# Nanobody edits at the interface with an LprI-like domain protein

The target is a lysozyme inhibitor LprI-like N-terminal domain-containing protein.

Target sequence: MESHKNTLRGILTVIIIALSSYGTFAQSQTAANIQAGSSYEKADRELNLVYKQILIDYAKQPLFIKKFKIAQRLWVQLRNAELGAKFPETGSYGSAQPMCKSGYLEQLTRERTKFLRVWLTGIQEGDVCSGSVKTK

Starting nanobody, numbered sequentially like the target: QVQLQESGGGLVQAGGSLRLSCAASGTIIIFNKMGWYRQAPGKEREFVATIRFGGGTNYADSVKGRFTISRDNAKNTVYLQMNSLKPEDTAVYYCAVLQYGLPDDVYWGQGTQVTVSS

Computed backbone of the complex, before any changes:
Amino acid sequence: MESHKNTLRGILTVIIIALSSYGTFAQSQTAANIQAGSSYEKADRELNLVYKQILIDYAKQPLFIKKFKIAQRLWVQLRNAELGAKFPETGSYGSAQPMCKSGYLEQLTRERTKFLRVWLTGIQEGDVCSGSVKTK
Amino acid sequence: QVQLQESGGGLVQAGGSLRLSCAASGTIIIFNKMGWYRQAPGKEREFVATIRFGGGTNYADSVKGRFTISRDNAKNTVYLQMNSLKPEDTAVYYCAVLQYGLPDDVYWGQGTQVTVSS
């Protein structure tokens, strides 16, 4: 009776370990693609917040606002072209393609956000090249 | 310039199925969030489903389990498979495309009528 108890505990432990391992295997390239798309969307939301805040902060400078909106539209076109150059072949990059494209777009988006954030934080007073950027 | 071509609407009996398609064209809109909205007579346009470029989806509670959104990224096309249709699903269905990086730019299709008879 003691031996059968120990055998049952051993079997239950193996079953639990196997179930935990099976749950780990349920994560797939599909899940990775979805997570990468979600991460990219988070970076896009941050860019949009910075962009909109610049429009608010500089609303009394209509010439800047006009040119700034043009710059952002052109940046979107450039971003798409750079993605196309990175992944030029249609259908050639396998099941990970959505993850890889989303990751590259996220990187480009974070770089743009960093670039635009200068208009919110400002430039040191006395910089003769500050242009439209506010001084701090 | 963005163009959206919707198709697949029609008349169907309750419990039936329809599949909507929307093809988006224009270079600036690739790698977008795409979705479906609907508007019944006398009601405001309401959210149905969205799909991100990577395949993540979101659904209105009223259609969960009955509707499935999917996309073909190579064709820039979004689909809405509508099963177990109810008379309450009767509406004009609109395709929507959101351009990442341009938060004010939402592109709408002309709409396709779905009518579910009891």

All structures and binding outcomes described here are computed predictions, not measurements.

## The edge of CDR1

The I28->N mutant shows improved predicted binding over the starting design. Binder I28 only grazes target V76 and N80, and N28 keeps no stable contact. Elsewhere, binder F53 shifts from target P98 onto Y40 and L105, binder F31 leaves L105, and binder R52 loses its salt bridge to target E41. The gain may therefore be indirect. This mutant becomes the parent, the design on which further edits are made.

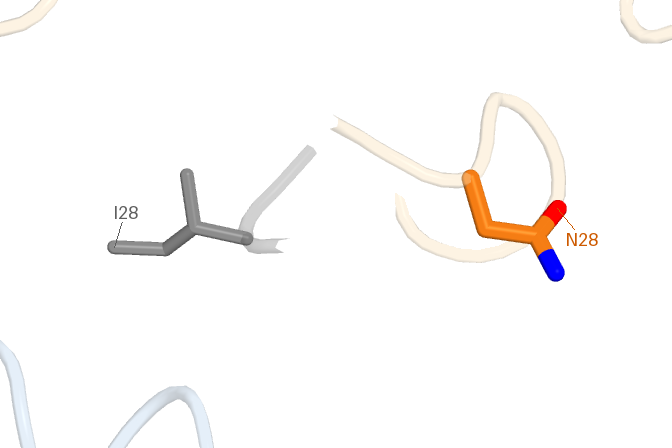
I28->N with the old binder overlaid on the new pose, the old side chain in gray and the new in orange; no target residue (blue in close-ups) is near enough to draw. In every panel, a dashed line is a polar contact in that particular model; the text counts only contacts that most of the models share.

## CDR3 and the helix bearing Y40 and D44

Consider Y100->D, in CDR3. It is predicted to hurt binding severely. The parent's tyrosine rests against target Y40 and D44 and hydrogen-bonds to E41, while its backbone bonds to R79. Aspartate keeps the packing and backbone bond and hydrogen-bonds to Y40, but loses E41. Losing the ring and placing a negative charge beside target D44 probably both contribute.

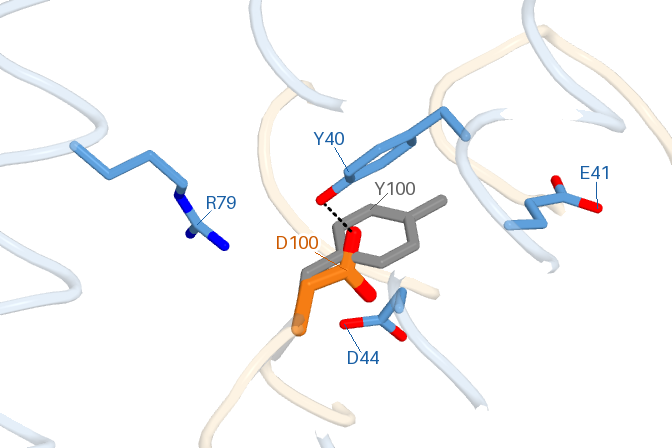
Y100->D with target Y40, E41, D44 and R79.

The binder with F31->L/Y100->K is expected to fall far short of the parent. In CDR1, leucine retains phenylalanine's contact with target N80 but not L83. K100 still lies against target Y40 and D44 and forms a salt bridge with E41. Complementary charge thus does not rescue the pair, though the edits' separate costs are unknown.

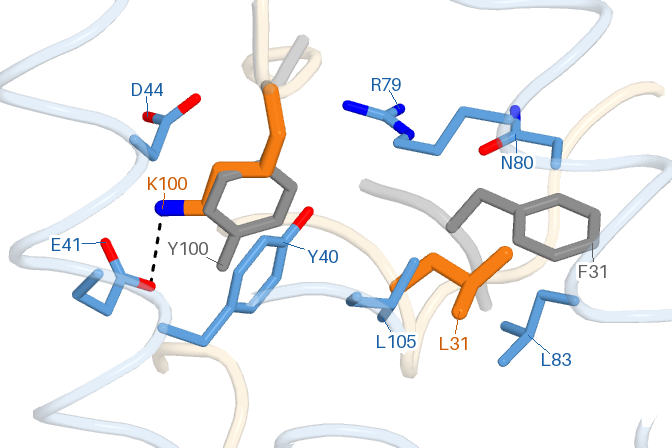
F31->L/Y100->K with target Y40, E41, D44, R79, N80, L83 and L105.

The K33->E/D105->L mutant shows reduced predicted binding. Binder K33 in CDR1 only brushes target E41, whereas binder D105 in CDR3 forms a salt bridge with target R73. Neither replacement holds a contact. The lost bridge is a plausible cause, but an added acid near this acidic helix could also matter.

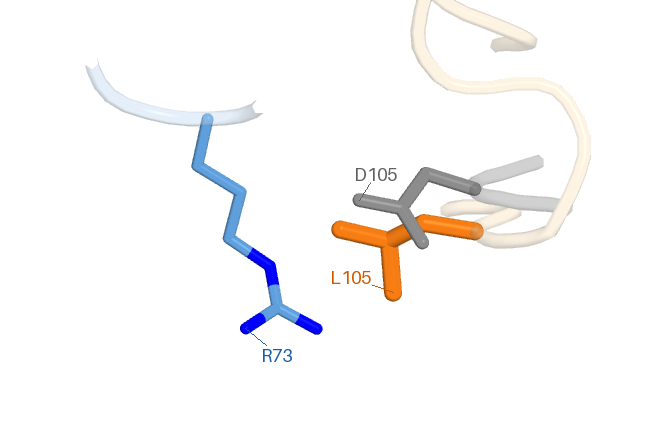
The D105->L edit with target R73.

Next is P103->H, which weakens modelled binding. This CDR3 proline sits against target N48, Y51 and K52. Histidine moves toward D44 and R45 and hydrogen-bonds to D44 and N48, leaving Y51 and K52. The new polar contacts apparently do not replace the fit of proline's compact ring or its restraint on the loop.

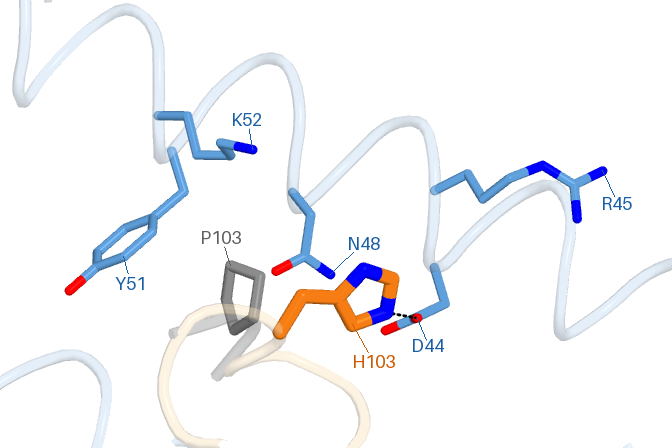
P103->H with target D44, R45, N48, Y51 and K52.

The binder with Y100->L is predicted to underperform the parent by a wide margin. Leucine preserves contact with target Y40 and D44 and the backbone bond to R79, but cannot hydrogen-bond to E41. Binder R52 regains its bridge to E41 without offsetting the loss. Hydrophobicity alone seems insufficient where tyrosine offers a flat ring and a hydroxyl.

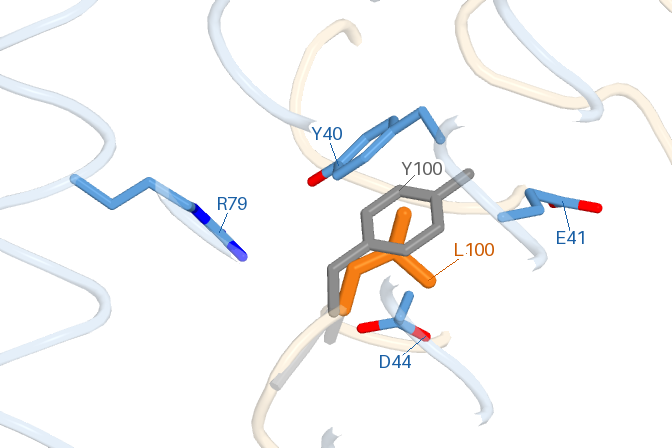
Y100->L with target Y40, E41, D44 and R79.

## Packing across the three loops

The F31->T/L102->E mutant shows sharply reduced predicted binding. In the parent, binder F31 covers target N80 and L83, and binder L102 in CDR3 lies across target Q72, R73 and V76. The mutant has no reliable pose, so its contacts cannot be read. Making both hydrophobic side chains polar may remove too much packing.

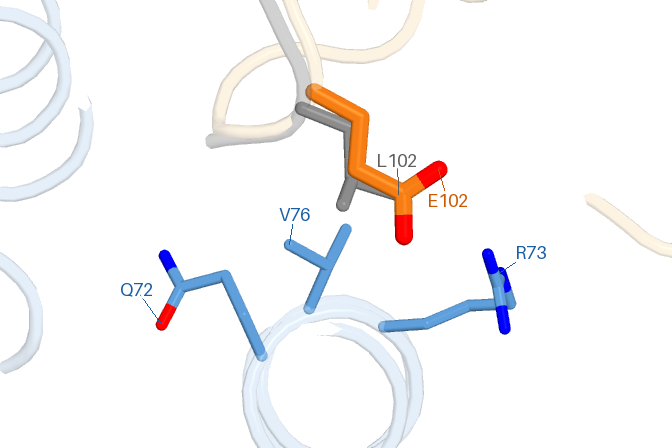
The L102->E edit with target Q72, R73 and V76.

Consider F53->W/G101->Y. The pair greatly impairs modelled binding, and the binder's placement becomes uncertain. The parent's F53, in CDR2, nestles among target Y40, K101, S102 and L105, while its G101, in CDR3, makes backbone hydrogen bonds to target D44 and Q72. Either larger residue could crowd its site, especially where glycine lets the backbone approach closely.

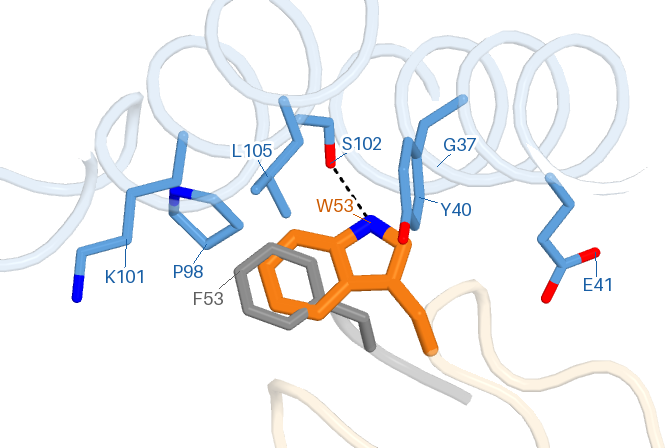
The F53->W edit with target G37, Y40, E41, P98, K101, S102 and L105.

The binder with G101->L/P103->Y is expected to bind far more weakly than the parent. No dependable pose emerges to show what becomes of glycine's bonds to target D44 and Q72 or proline's packing near Y51. Both residues have unusual backbone preferences, so bulky replacements may distort CDR3.

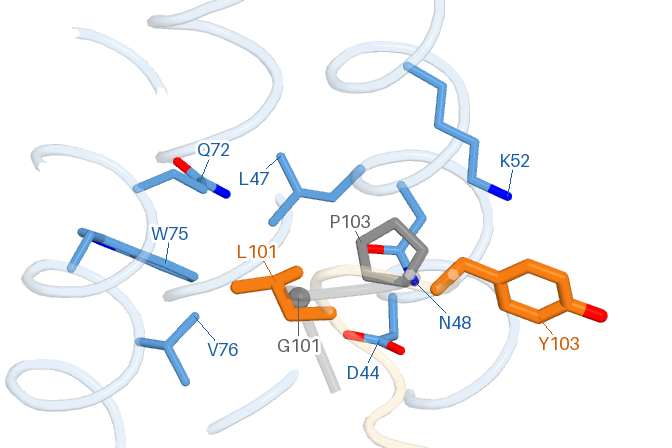
G101->L/P103->Y with target D44, L47, N48, K52, Q72, W75 and V76.

The F31->H/Y100->S mutant shows a large drop in predicted binding and cannot be placed with confidence. Histidine makes the contact with target N80 and L83 more polar in character, and serine lacks the ring that lay against target Y40 and D44. The result is consistent with a need for tyrosine at 100, without isolating it.

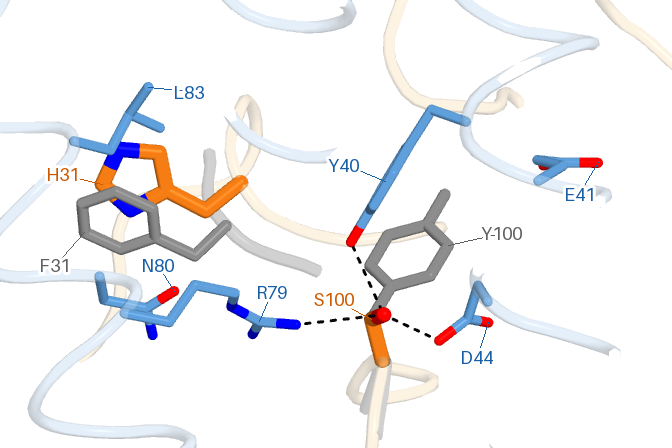
F31->H/Y100->S with target Y40, E41, D44, R79, N80 and L83.

With K33->N/G54->A, the prediction is for weaker binding. Binder N33 loses lysine's marginal contact with target E41. In CDR2, G54 skims target P98, whereas alanine skims target N33, G37 and S102. Binder R52 again bridges to E41. These small changes do not clearly explain the decline.

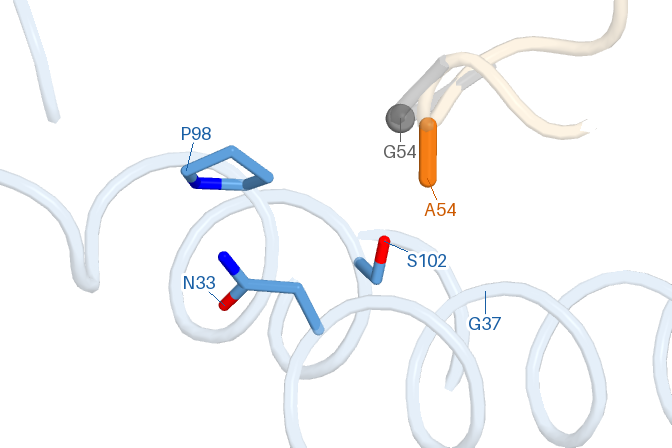
The G54->A edit with target N33, G37, P98 and S102.

## CDR1 and the neighboring tyrosine site

The binder with F31->L/Y100->F underperforms the parent in the prediction. L31 touches target N80 but not L83. F100 keeps the packing on target Y40 and D44 and the backbone bond to R79, but has no hydroxyl for E41. The loss is smaller than with F31->L/Y100->K, suggesting that an aromatic ring suits this site better than a positive charge.

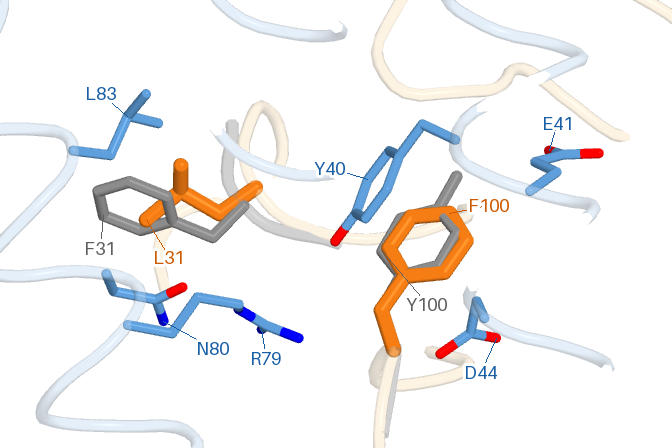
F31->L/Y100->F with target Y40, E41, D44, R79, N80 and L83.

The I30->E/F31->L mutant shows improved predicted binding. Binder I30 has no lasting contact, but glutamate reaches target K101 and forms a salt bridge. L31 again keeps target N80 and gives up L83. The new charge pair is the likelier source of the gain, although neither edit is tested alone. Both are carried into the new parent.

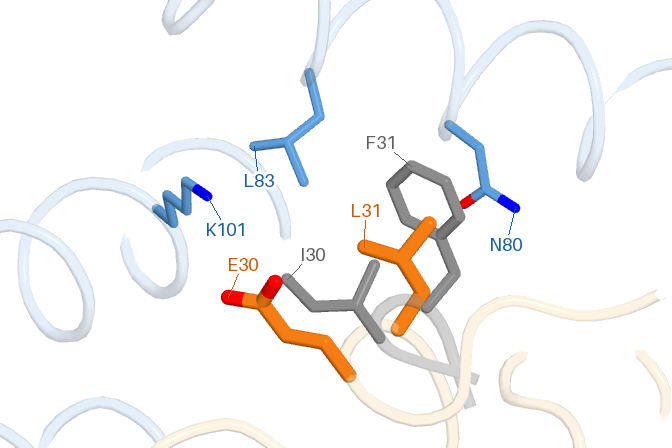
I30->E/F31->L with target N80, L83 and K101.

## CDR3 near target Y51 and R73

Consider L102->F/P103->L. Together they are predicted to hurt binding substantially. F102 contacts target Q72, R73 and V76, as leucine does. L103 retains target N48 and K52 but loses Y51. That modest change hardly accounts for so large a loss, and the removal of proline's backbone constraint may contribute.

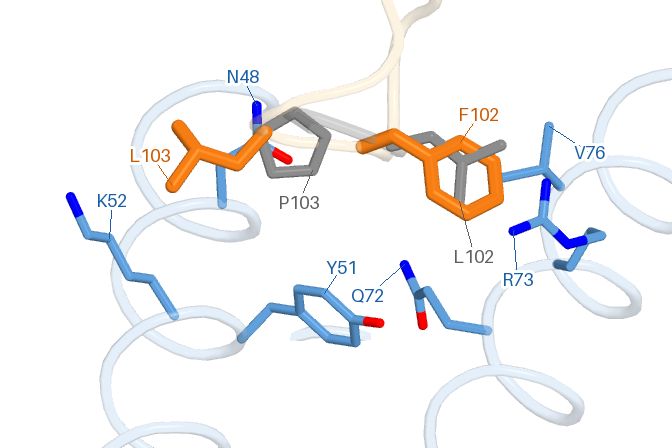
L102->F/P103->L with target N48, Y51, K52, Q72, R73 and V76.

The binder with Y100->F/P103->R is expected to trail the parent badly. F100 still packs against target Y40 and D44, and adds E41. R103 abandons target Y51 and K52 for salt bridges with E41 and D44, and both it and binder K33 lie near the like-charged target R45. Binder D105 also loses target R73, so the new bridges appear to come at the expense of the loop's fit.

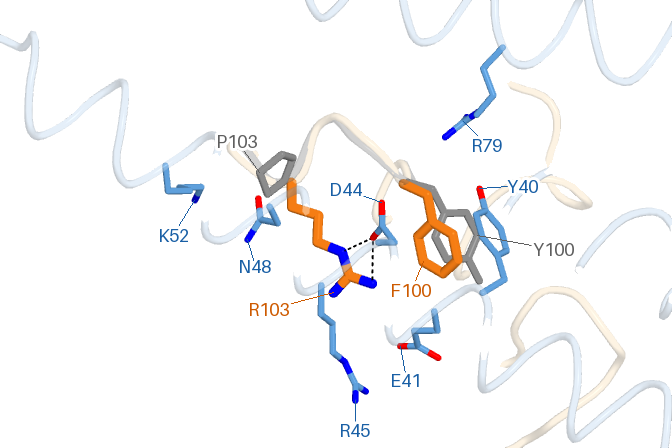
Y100->F/P103->R with target Y40, E41, D44, R45, N48, K52 and R79.

The L102->F mutant shows essentially unchanged predicted binding. The ring keeps target Q72 and R73 and trades V76 for Y51 and K69. Binder D104 gains a hydrogen bond to target Y51 and a salt bridge with K69, with no net benefit. This tolerance implicates P103->L, alone or in combination, in the earlier double mutant's loss. The parent retains leucine.

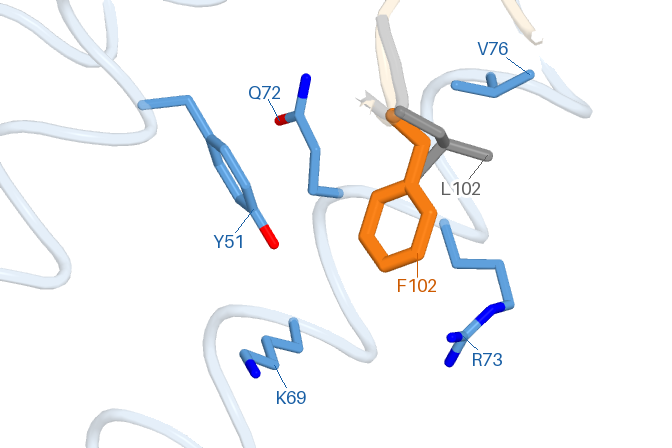
L102->F with target Y51, K69, Q72, R73 and V76.

## The surroundings of target E41, K52 and K101

Next is R52->G/Q99->P, which helps modelled binding. Binder R52 in CDR2 leans on target E41, which glycine hardly reaches, and CDR3 position 99 makes no stable contact before or after. Binder K33 loses a salt bridge to E41, while binder Y100 gains packing there. Removing arginine may make room for tyrosine, or proline may stiffen CDR3, but the effects are not separated. Both edits pass into the parent.

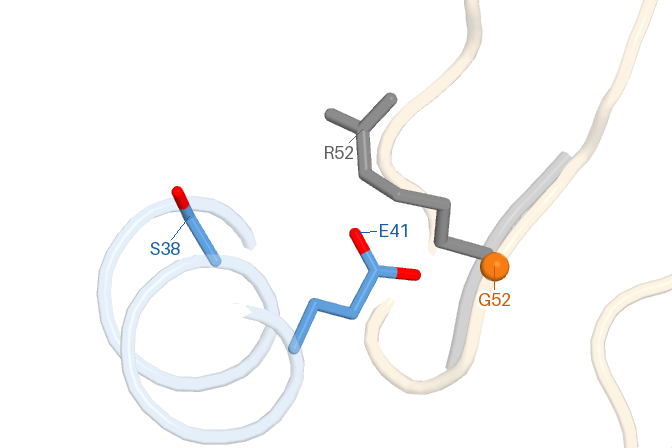
The R52->G edit with target S38 and E41.

The binder with E30->F/P103->D is predicted to fall well below the parent. F30 loses the salt bridge to target K101 and finds no other partner. D103 keeps target N48 and bridges to K52 but leaves Y51. Binder L102 picks up target Y51 and N48, and binder F53 reaches L83, yet these gains evidently do not offset losing the glutamate and proline.

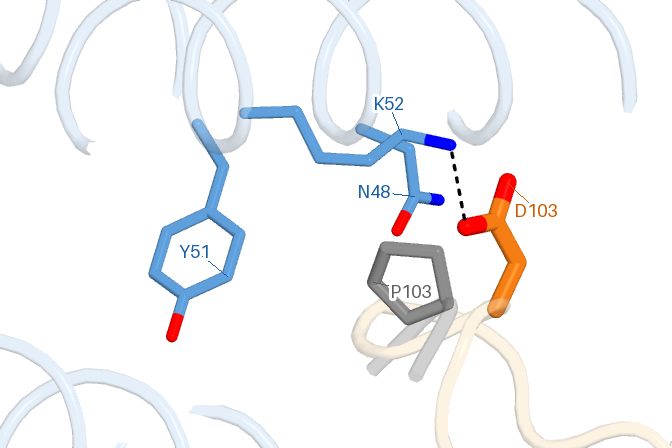
The P103->D edit with target N48, Y51 and K52.

## The assembled interface

The best design carries I28->N/I30->E/F31->L/R52->G/Q99->P. Its modelled interface is confident, and its predicted binding is far better than that of the starting nanobody.

Final sequence: QVQLQESGGGLVQAGGSLRLSCAASGTNIELNKMGWYRQAPGKEREFVATIGFGGGTNYADSVKGRFTISRDNAKNTVYLQMNSLKPEDTAVYYCAVLPYGLPDDVYWGQGTQVTVSS

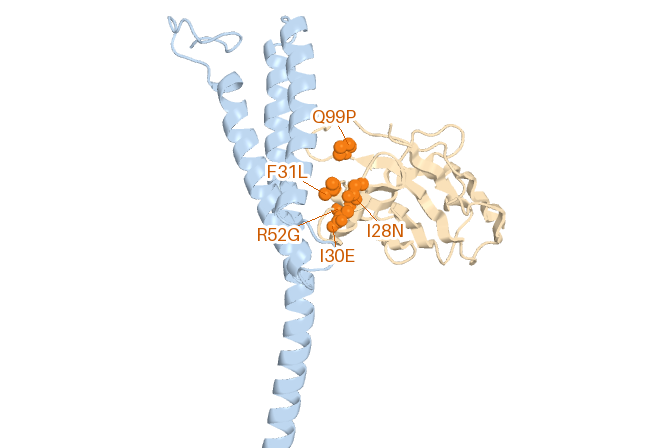
The final complex, with the target in pale blue, the binder in pale orange and side chains differing from the start as orange spheres.

The predictions favor an interface built on binder residues 100 to 103, set against the target's helices. Position 100 prefers tyrosine, whose ring packs on target Y40, E41 and D44 and whose hydroxyl can bond to E41. Glycine at 101 allows backbone bonds to target D44 and Q72, although its replacements occur only in double mutants. Position 102 accepts leucine or phenylalanine beside target Q72 and R73, and 103 favors proline against target N48, Y51 and K52.

Around this core, the favored binder has acids at 30 and 105 for target K101 and R73, phenylalanine at 53 against target Y40 and L105, and a hydrophobic residue at 31 near target N80. Asparagine at 28 and the pairing of G52 with P99 appear to help indirectly.

The predictions argue against nonaromatic residues at 100, especially an acid beside target D44, against bulk at 101, and against replacing P103. Extra salt bridges or hydrogen bonds do not appear to compensate for disturbing this CDR3 core.